# Editing a minibinder against ribosomal protein uS17

The target is the archaeal small ribosomal subunit protein uS17.

Target sequence: MPRKKTEKKGIEKDCGDRNCPFHGELSVRGSVLEGVVVSDKMDKTVIVERNYKIKLKKYERYRSKRSRIPAHNPPCINARTGDRVRIMECRKLSKTVNFVVIEKLE

Starting binder: SQFEKHYNDNMLMLKHMHSRKDKEEMYRNHREMYDDLRRERGDDPEVQEFLRYEQRALDRIQRAINQ

Co-folded model of the target and the binder:
């Protein structure tokens, strides 16, 4: 889990963010959600739209639409609009923010 | 399973959803998908398994709206 562990490449540098799950004091829990950042206009907060598909054996795919989730964006990750990301549940950071970005995907 | 993960992810989102309008939209989207898929492929066992999870989701969303 991302709480204060350091086996990952490129995230060793302390980012100074108390709400960073790696460098700060923020605990994370629950399942990992995946999505794409659709807005990065707020300071240290991104809006993530879930963008996954359910595969059925008849080649049809279903995906959840309109699932937009505000998430804290640590400076060491610095996710931007268009990035695919993973987020995890954390304590309530603000009225609408209960998730934090834990990594960018390729 | 992918269906269980999908359900659990949706319930996590619902847990942190504060707007009644957002909950109602979530319900509507899931209901539309459920109805369409049941109508078109309701006799497929894999679809039936998925719809069992989705029916649970619809029930949970409705309860959250009614709170």

All structures and binding outcomes here are computed predictions, not measurements.

## Trial 1: L12F

Q: Binder Leu12, in the first helix, rests against target Leu33, Glu89 and Phe99. What does L12F do?

A: The modelled interface deteriorates, and the variant has no reliable pose. A rigid aromatic ring may fit this spot less well than leucine does.

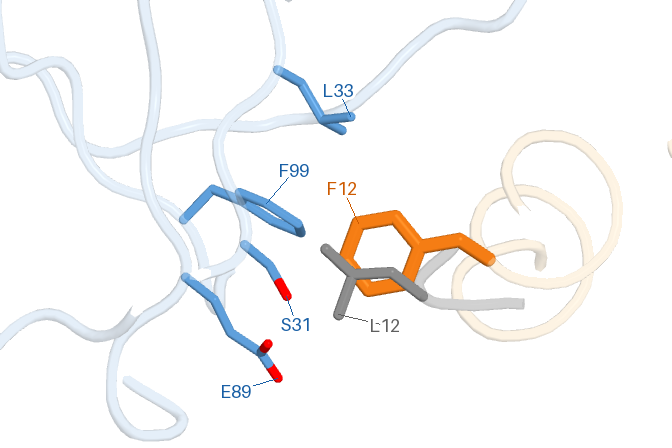
L12F near target Leu33, Glu89 and Phe99, with the old side chain gray, the new one orange and target residues blue. Only one of the repeated predictions is pictured each time, with dashes for its possible hydrogen bonds; the text goes by what most predictions agree on, which may be fewer bonds.

## Trial 2: D9W

Q: Binder Asp9 touches target Leu33 and forms a salt bridge with target Arg50. How does D9W fare?

A: The predicted effect is negative, with no dependable placement of the binder. Tryptophan removes the charge that pairs with Arg50 and adds bulk; either could matter.

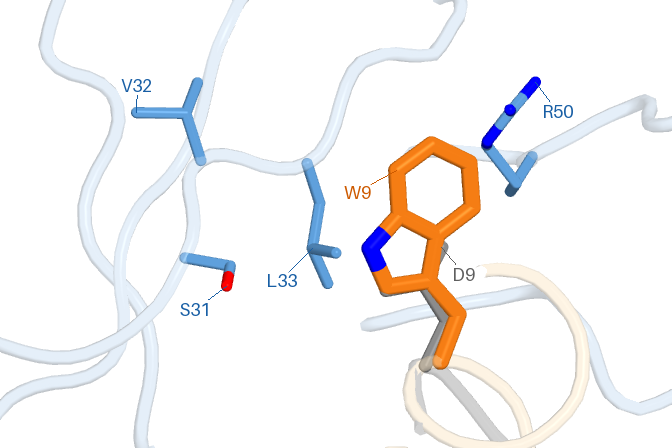
D9W beside target Leu33 and Arg50.

## Trial 3: E46Q and F50D

Q: In the binder's third helix, Glu46 lies against target Leu56 and Lys57, hydrogen bonding to the latter's backbone, while Phe50 meets target Ile54. What follows from E46Q with F50D?

A: The prediction is essentially unchanged, so the starting sequence remains the working design. Gln46 only grazes Lys57, Asp50 has no lasting contact, and binder Phe3 leaves Leu56. New contacts may compensate: binder Gln2 and Met33 reach Ile54, and binder Asn29 reaches target Lys65.

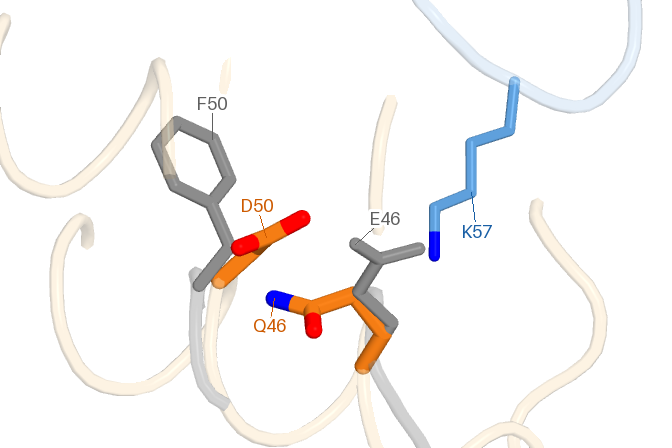
E46Q and F50D with target Lys57, the old binder laid onto the new pose.

## Trial 4: L12S and H16Q

Q: Binder Leu12 and His16 both touch target Glu89 and Phe99; His16 also hydrogen bonds to Glu89 and contacts target Asn98. What happens with L12S and H16Q?

A: This is a predicted loss, and no clear pose emerges. Serine probably gives up leucine's nonpolar packing, though the two edits cannot be separated.

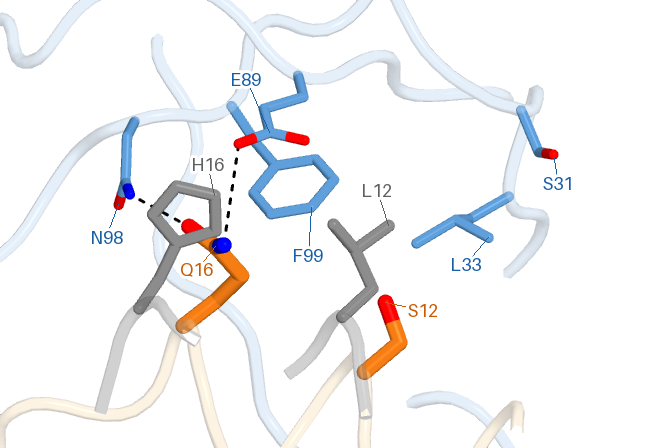
L12S and H16Q near target Leu33, Glu89, Asn98 and Phe99.

## Trial 5: M13D and K15H

Q: Binder Met13 nestles against target Ser67 and Ile69. Binder Lys15 forms a salt bridge with target Glu89, close to the like charge of target Arg29. What about M13D with K15H?

A: The interface deteriorates in the model, leaving the binder's position uncertain. A charge beside Ile69, the loss of lysine's salt bridge, or both could be responsible.

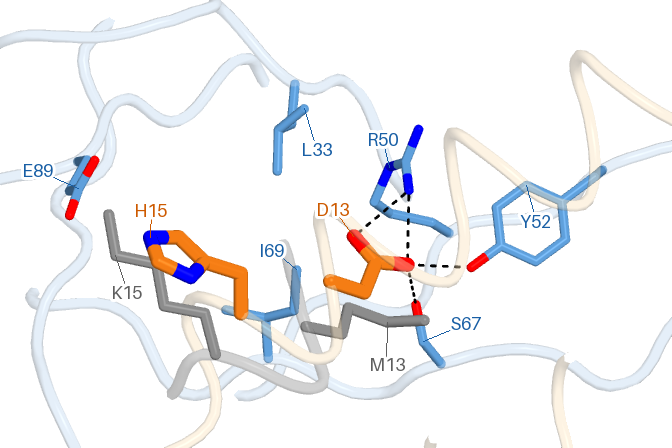
M13D and K15H with target Ser67, Ile69 and Glu89.

## Trial 6: L12R and E46V

Q: Binder Leu12 sits on target Leu33, Glu89 and Phe99, and binder Glu46 on target Leu56 and Lys57. How do L12R and E46V perform together?

A: Their predicted effect is negative, without a trustworthy pose. Arginine could in principle pair with Glu89, but may suit the nonpolar neighbours poorly. Valine's side chain also cannot hydrogen bond, so either edit could contribute.

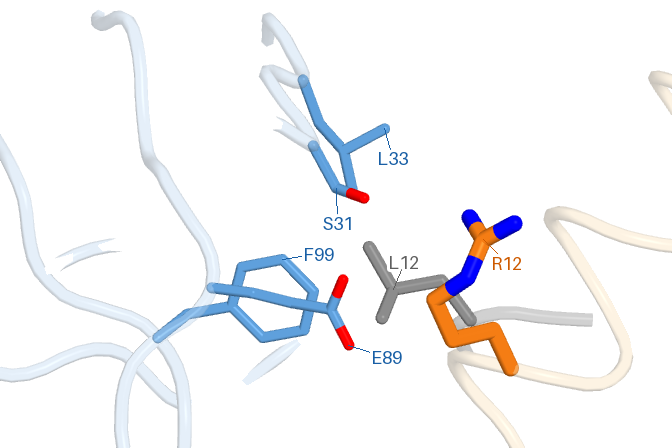
L12R among target Leu33, Glu89 and Phe99.

## Trial 7: K15E

Q: Binder Lys15 has an opposite charge nearby in target Glu89 and a like charge in target Arg29. What does the reversal K15E bring?

A: It brings a predicted loss and an unresolved pose. Turning attraction to Glu89 into repulsion likely outweighs any benefit near Arg29.

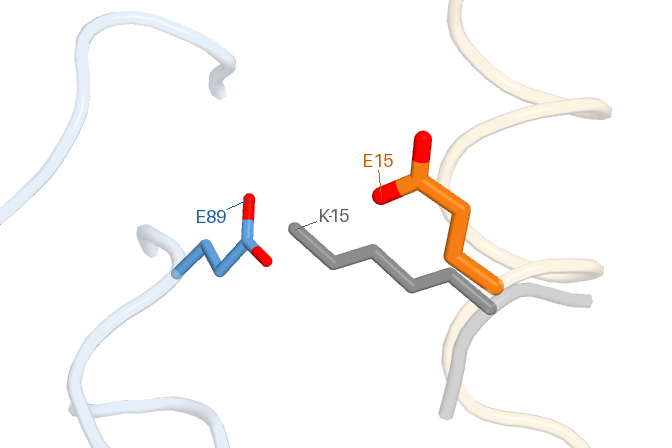
K15E beside target Glu89.

## Trial 8: M13K

Q: Binder Met13 contacts target Ser67 and Ile69. How does M13K, with a similarly long side chain, compare?

A: The modelled interface deteriorates, and the binder cannot be placed with confidence. Together with trial 5, this suggests that the site prefers an uncharged side chain.

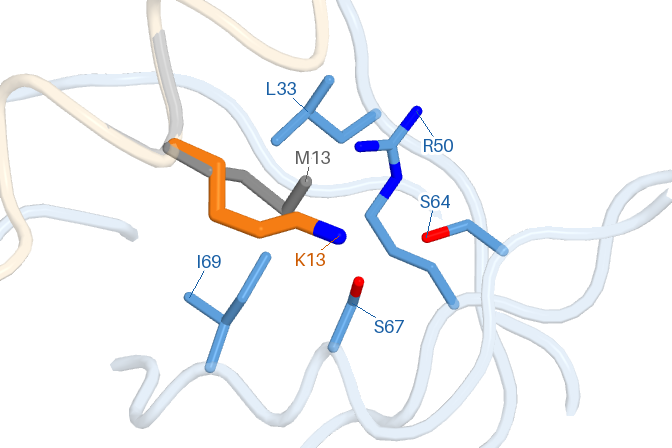
M13K laid onto the earlier design's pose, near target Arg50, Ser67 and Ile69.

## Trial 9: H16G

Q: Binder His16, near the end of the first helix, hydrogen bonds to target Glu89 and leans on target Asn98 and Phe99. What is the effect of H16G?

A: The predicted gain is large, and H16G enters the working design. Gly16 only brushes target Ile69, Pro70, Thr96, Asn98 and Phe99. Binder Met13, however, adds target Leu33 and Arg68, and binder Lys15 is no longer close to target Arg29. Binder Leu12 gains target Ser31 but loses Phe99, and binder Glu46 stops packing against target Lys57.

Removing the side chain plausibly lets the helix settle better. A residue can make several contacts and still be in the way.

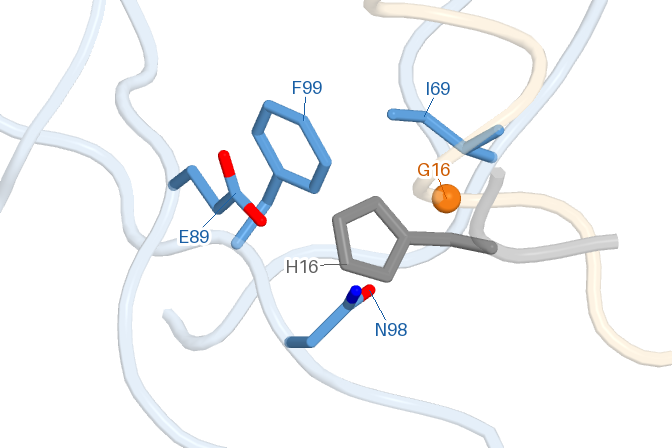
H16G with target Ile69, Glu89, Asn98 and Phe99.

## Trial 10: R41Q and D44P

Q: In a binder loop, Arg41 touches target Tyr59, while Asp44 now has no consistent partner. What do R41Q and D44P do?

A: The predicted effect is about neutral, and neither edit is kept. Gln41 skims Tyr59 and Pro44 makes no stable contact. Added packing of binder Leu12 on target Phe99 and binder Met33 on target Ser64 may offset the lighter touch on Tyr59.

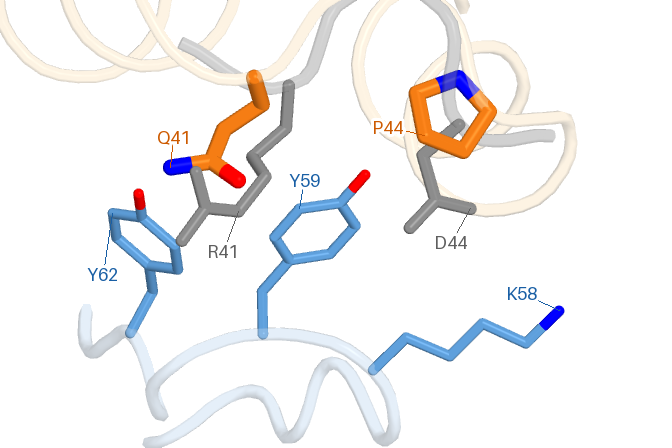
R41Q and D44P near target Lys58, Tyr59 and Tyr62.

## Trial 11: L12R and L37A

Q: Binder Leu12 now lies on target Ser31 and Leu33, and Leu37, in the binder's second helix, on target Leu56 and Tyr62. What comes of L12R with L37A?

A: The modelled interface deteriorates sharply, with no convincing pose. Nonpolar packing probably suffers at both sites, though each edit's share is unknown.

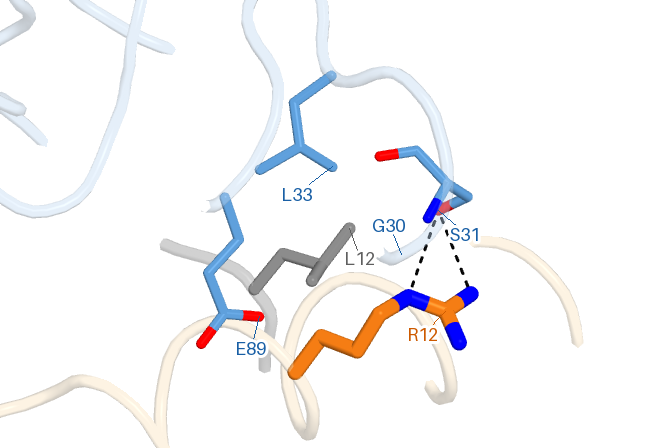
L12R beside target Ser31, Leu33 and Glu89.

## Trial 12: G16N

Q: Binder Gly16 makes only glancing contact around target Ile69, Asn98 and Phe99. How does G16N fare?

A: A large predicted loss follows, and the pose becomes uncertain. Even a modest side chain may crowd the target here.

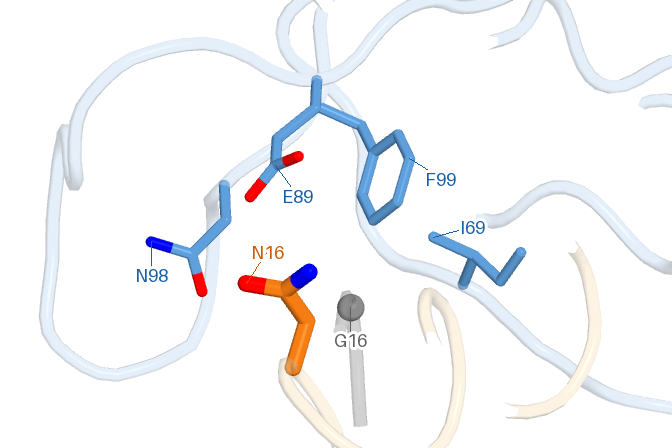
G16N near target Ile69, Glu89, Asn98 and Phe99.

## Trial 13: D9H

Q: Binder Asp9 rests on target Leu33 and Arg50, keeping its salt bridge to the arginine. What does D9H change?

A: The predicted effect is strongly negative, and no reliable complex results. Histidine, like tryptophan, is larger than aspartate and lacks its negative charge, suggesting that a small acid suits Arg50.

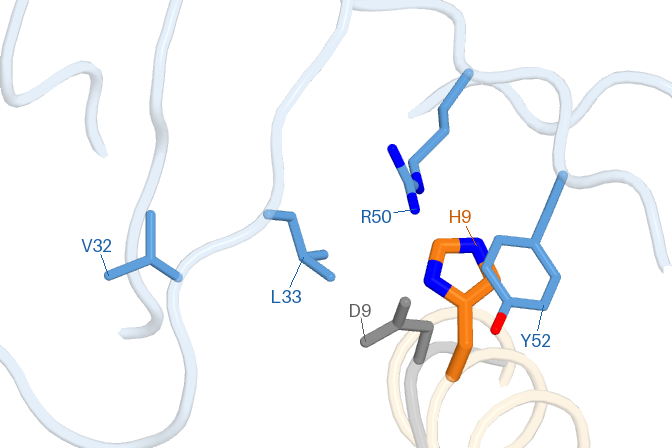
D9H with target Leu33, Arg50 and Tyr52.

## Trial 14: N10D and L37Y

Q: Binder Asn10 touches and hydrogen bonds to target Tyr52, while binder Leu37 meets target Leu56 and Tyr62. What happens with N10D and L37Y?

A: The modelled interface improves greatly, and both edits join H16G in the working design. Asp10 keeps the Tyr52 contacts and adds salt bridges to target Arg50 and Lys65. Tyr37 lies against target Leu56 and Arg63. Binder His6 and His30 gain hydrogen bonds to Arg50 and Lys65 respectively, and binder Leu12 regains target Phe99. Meanwhile, His6 leaves target Ile54 and binder Asn29 leaves Lys65.

Aspartate offers this basic patch a negative charge with little change in shape, and tyrosine offers a broad packing surface. Either or both could explain the gain.

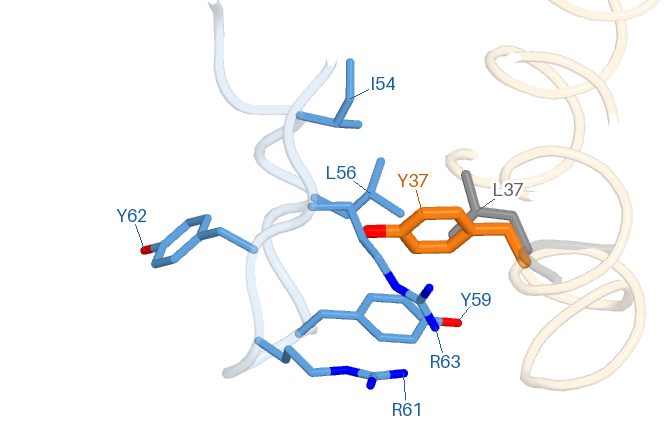
L37Y among target Leu56, Tyr59, Tyr62 and Arg63.

## Trial 15: G16H and H18D

Q: Binder Gly16 lightly contacts the patch around target Phe99. In the following binder loop, His18 touches target Thr96 and hydrogen bonds to target Asn98. How do G16H and H18D perform?

A: The pair gives a large predicted loss. His16 recovers its hydrogen bond to target Glu89 and its former packing. Asp18 trades the His18 contacts for a salt bridge to target Lys92, binder Asp44 pairs with target Lys58, and binder His6 returns to target Ile54. But target Arg50 loses its hydrogen bond from His6 and its packing with binder Asp9, and binder Leu12 leaves target Ser31.

Bulk at position 16 may unseat the first helix, although H18D could also contribute.

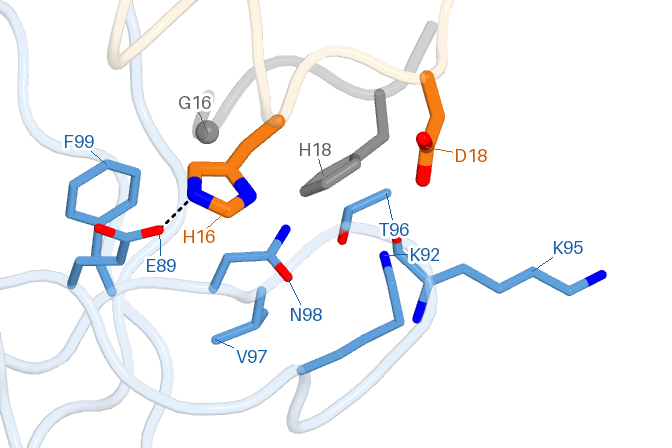
G16H and H18D with target Glu89, Lys92, Thr96, Asn98 and Phe99.

## Trial 16: H6Y

Q: Binder His6 hydrogen bonds to target Arg50 and rests against target Tyr52. What does H6Y do?

A: The modelled interface deteriorates, so His6 stays. Tyr6 touches target Tyr52 and Ile54, binder Met17 reaches target Ser67, and binder Asp44 pairs with target Lys58. Arg50, however, loses both the hydrogen bond and its salt bridge with binder Asp10. That polar network probably matters more than the added contacts.

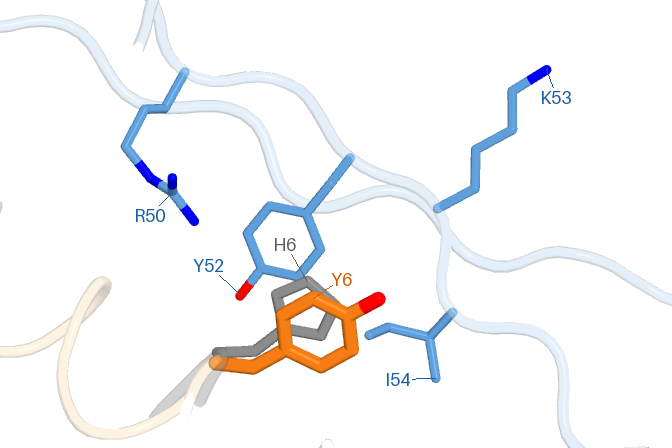
H6Y beside target Arg50, Tyr52 and Ile54.

## What this target wants from a binder

The best design carries N10D, H16G and L37Y, a large predicted gain over the start, and its interface is modelled with confidence.

Final sequence: SQFEKHYNDDMLMLKGMHSRKDKEEMYRNHREMYDDYRRERGDDPEVQEFLRYEQRALDRIQRAINQ

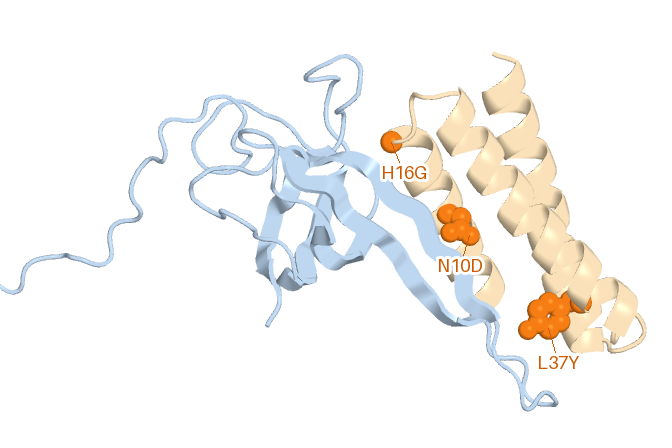
The final complex, with the target pale blue, the binder pale orange and side chains that differ from the start as orange spheres.

The predictions favor small acids at binder positions 9 and 10 and histidine at 6, all engaging target Arg50. Binder Asp36, Glu40 and Glu54 extend the charge matching to target Arg63, Arg61 and Lys65, though no trial tests them. Binder position 15 favors a positive lysine, facing target Glu89.

For packing, the models favor nonpolar Leu12 and Met13 on the binder, against target Leu33, Ile69 and Phe99, with glycine at 16 apparently leaving room for the fit. Binder Tyr37 covers target Leu56 and Arg63, although its contribution cannot be separated from that of Asp10. Binder positions 41, 44, 46 and 50 appear more tolerant.

The predictions argue against charge at binder positions 12 or 13, phenylalanine at 12, rings at 9, an acid at 15 and bulk at 16. They also disfavor extra contacts that come at the expense of the network around target Arg50.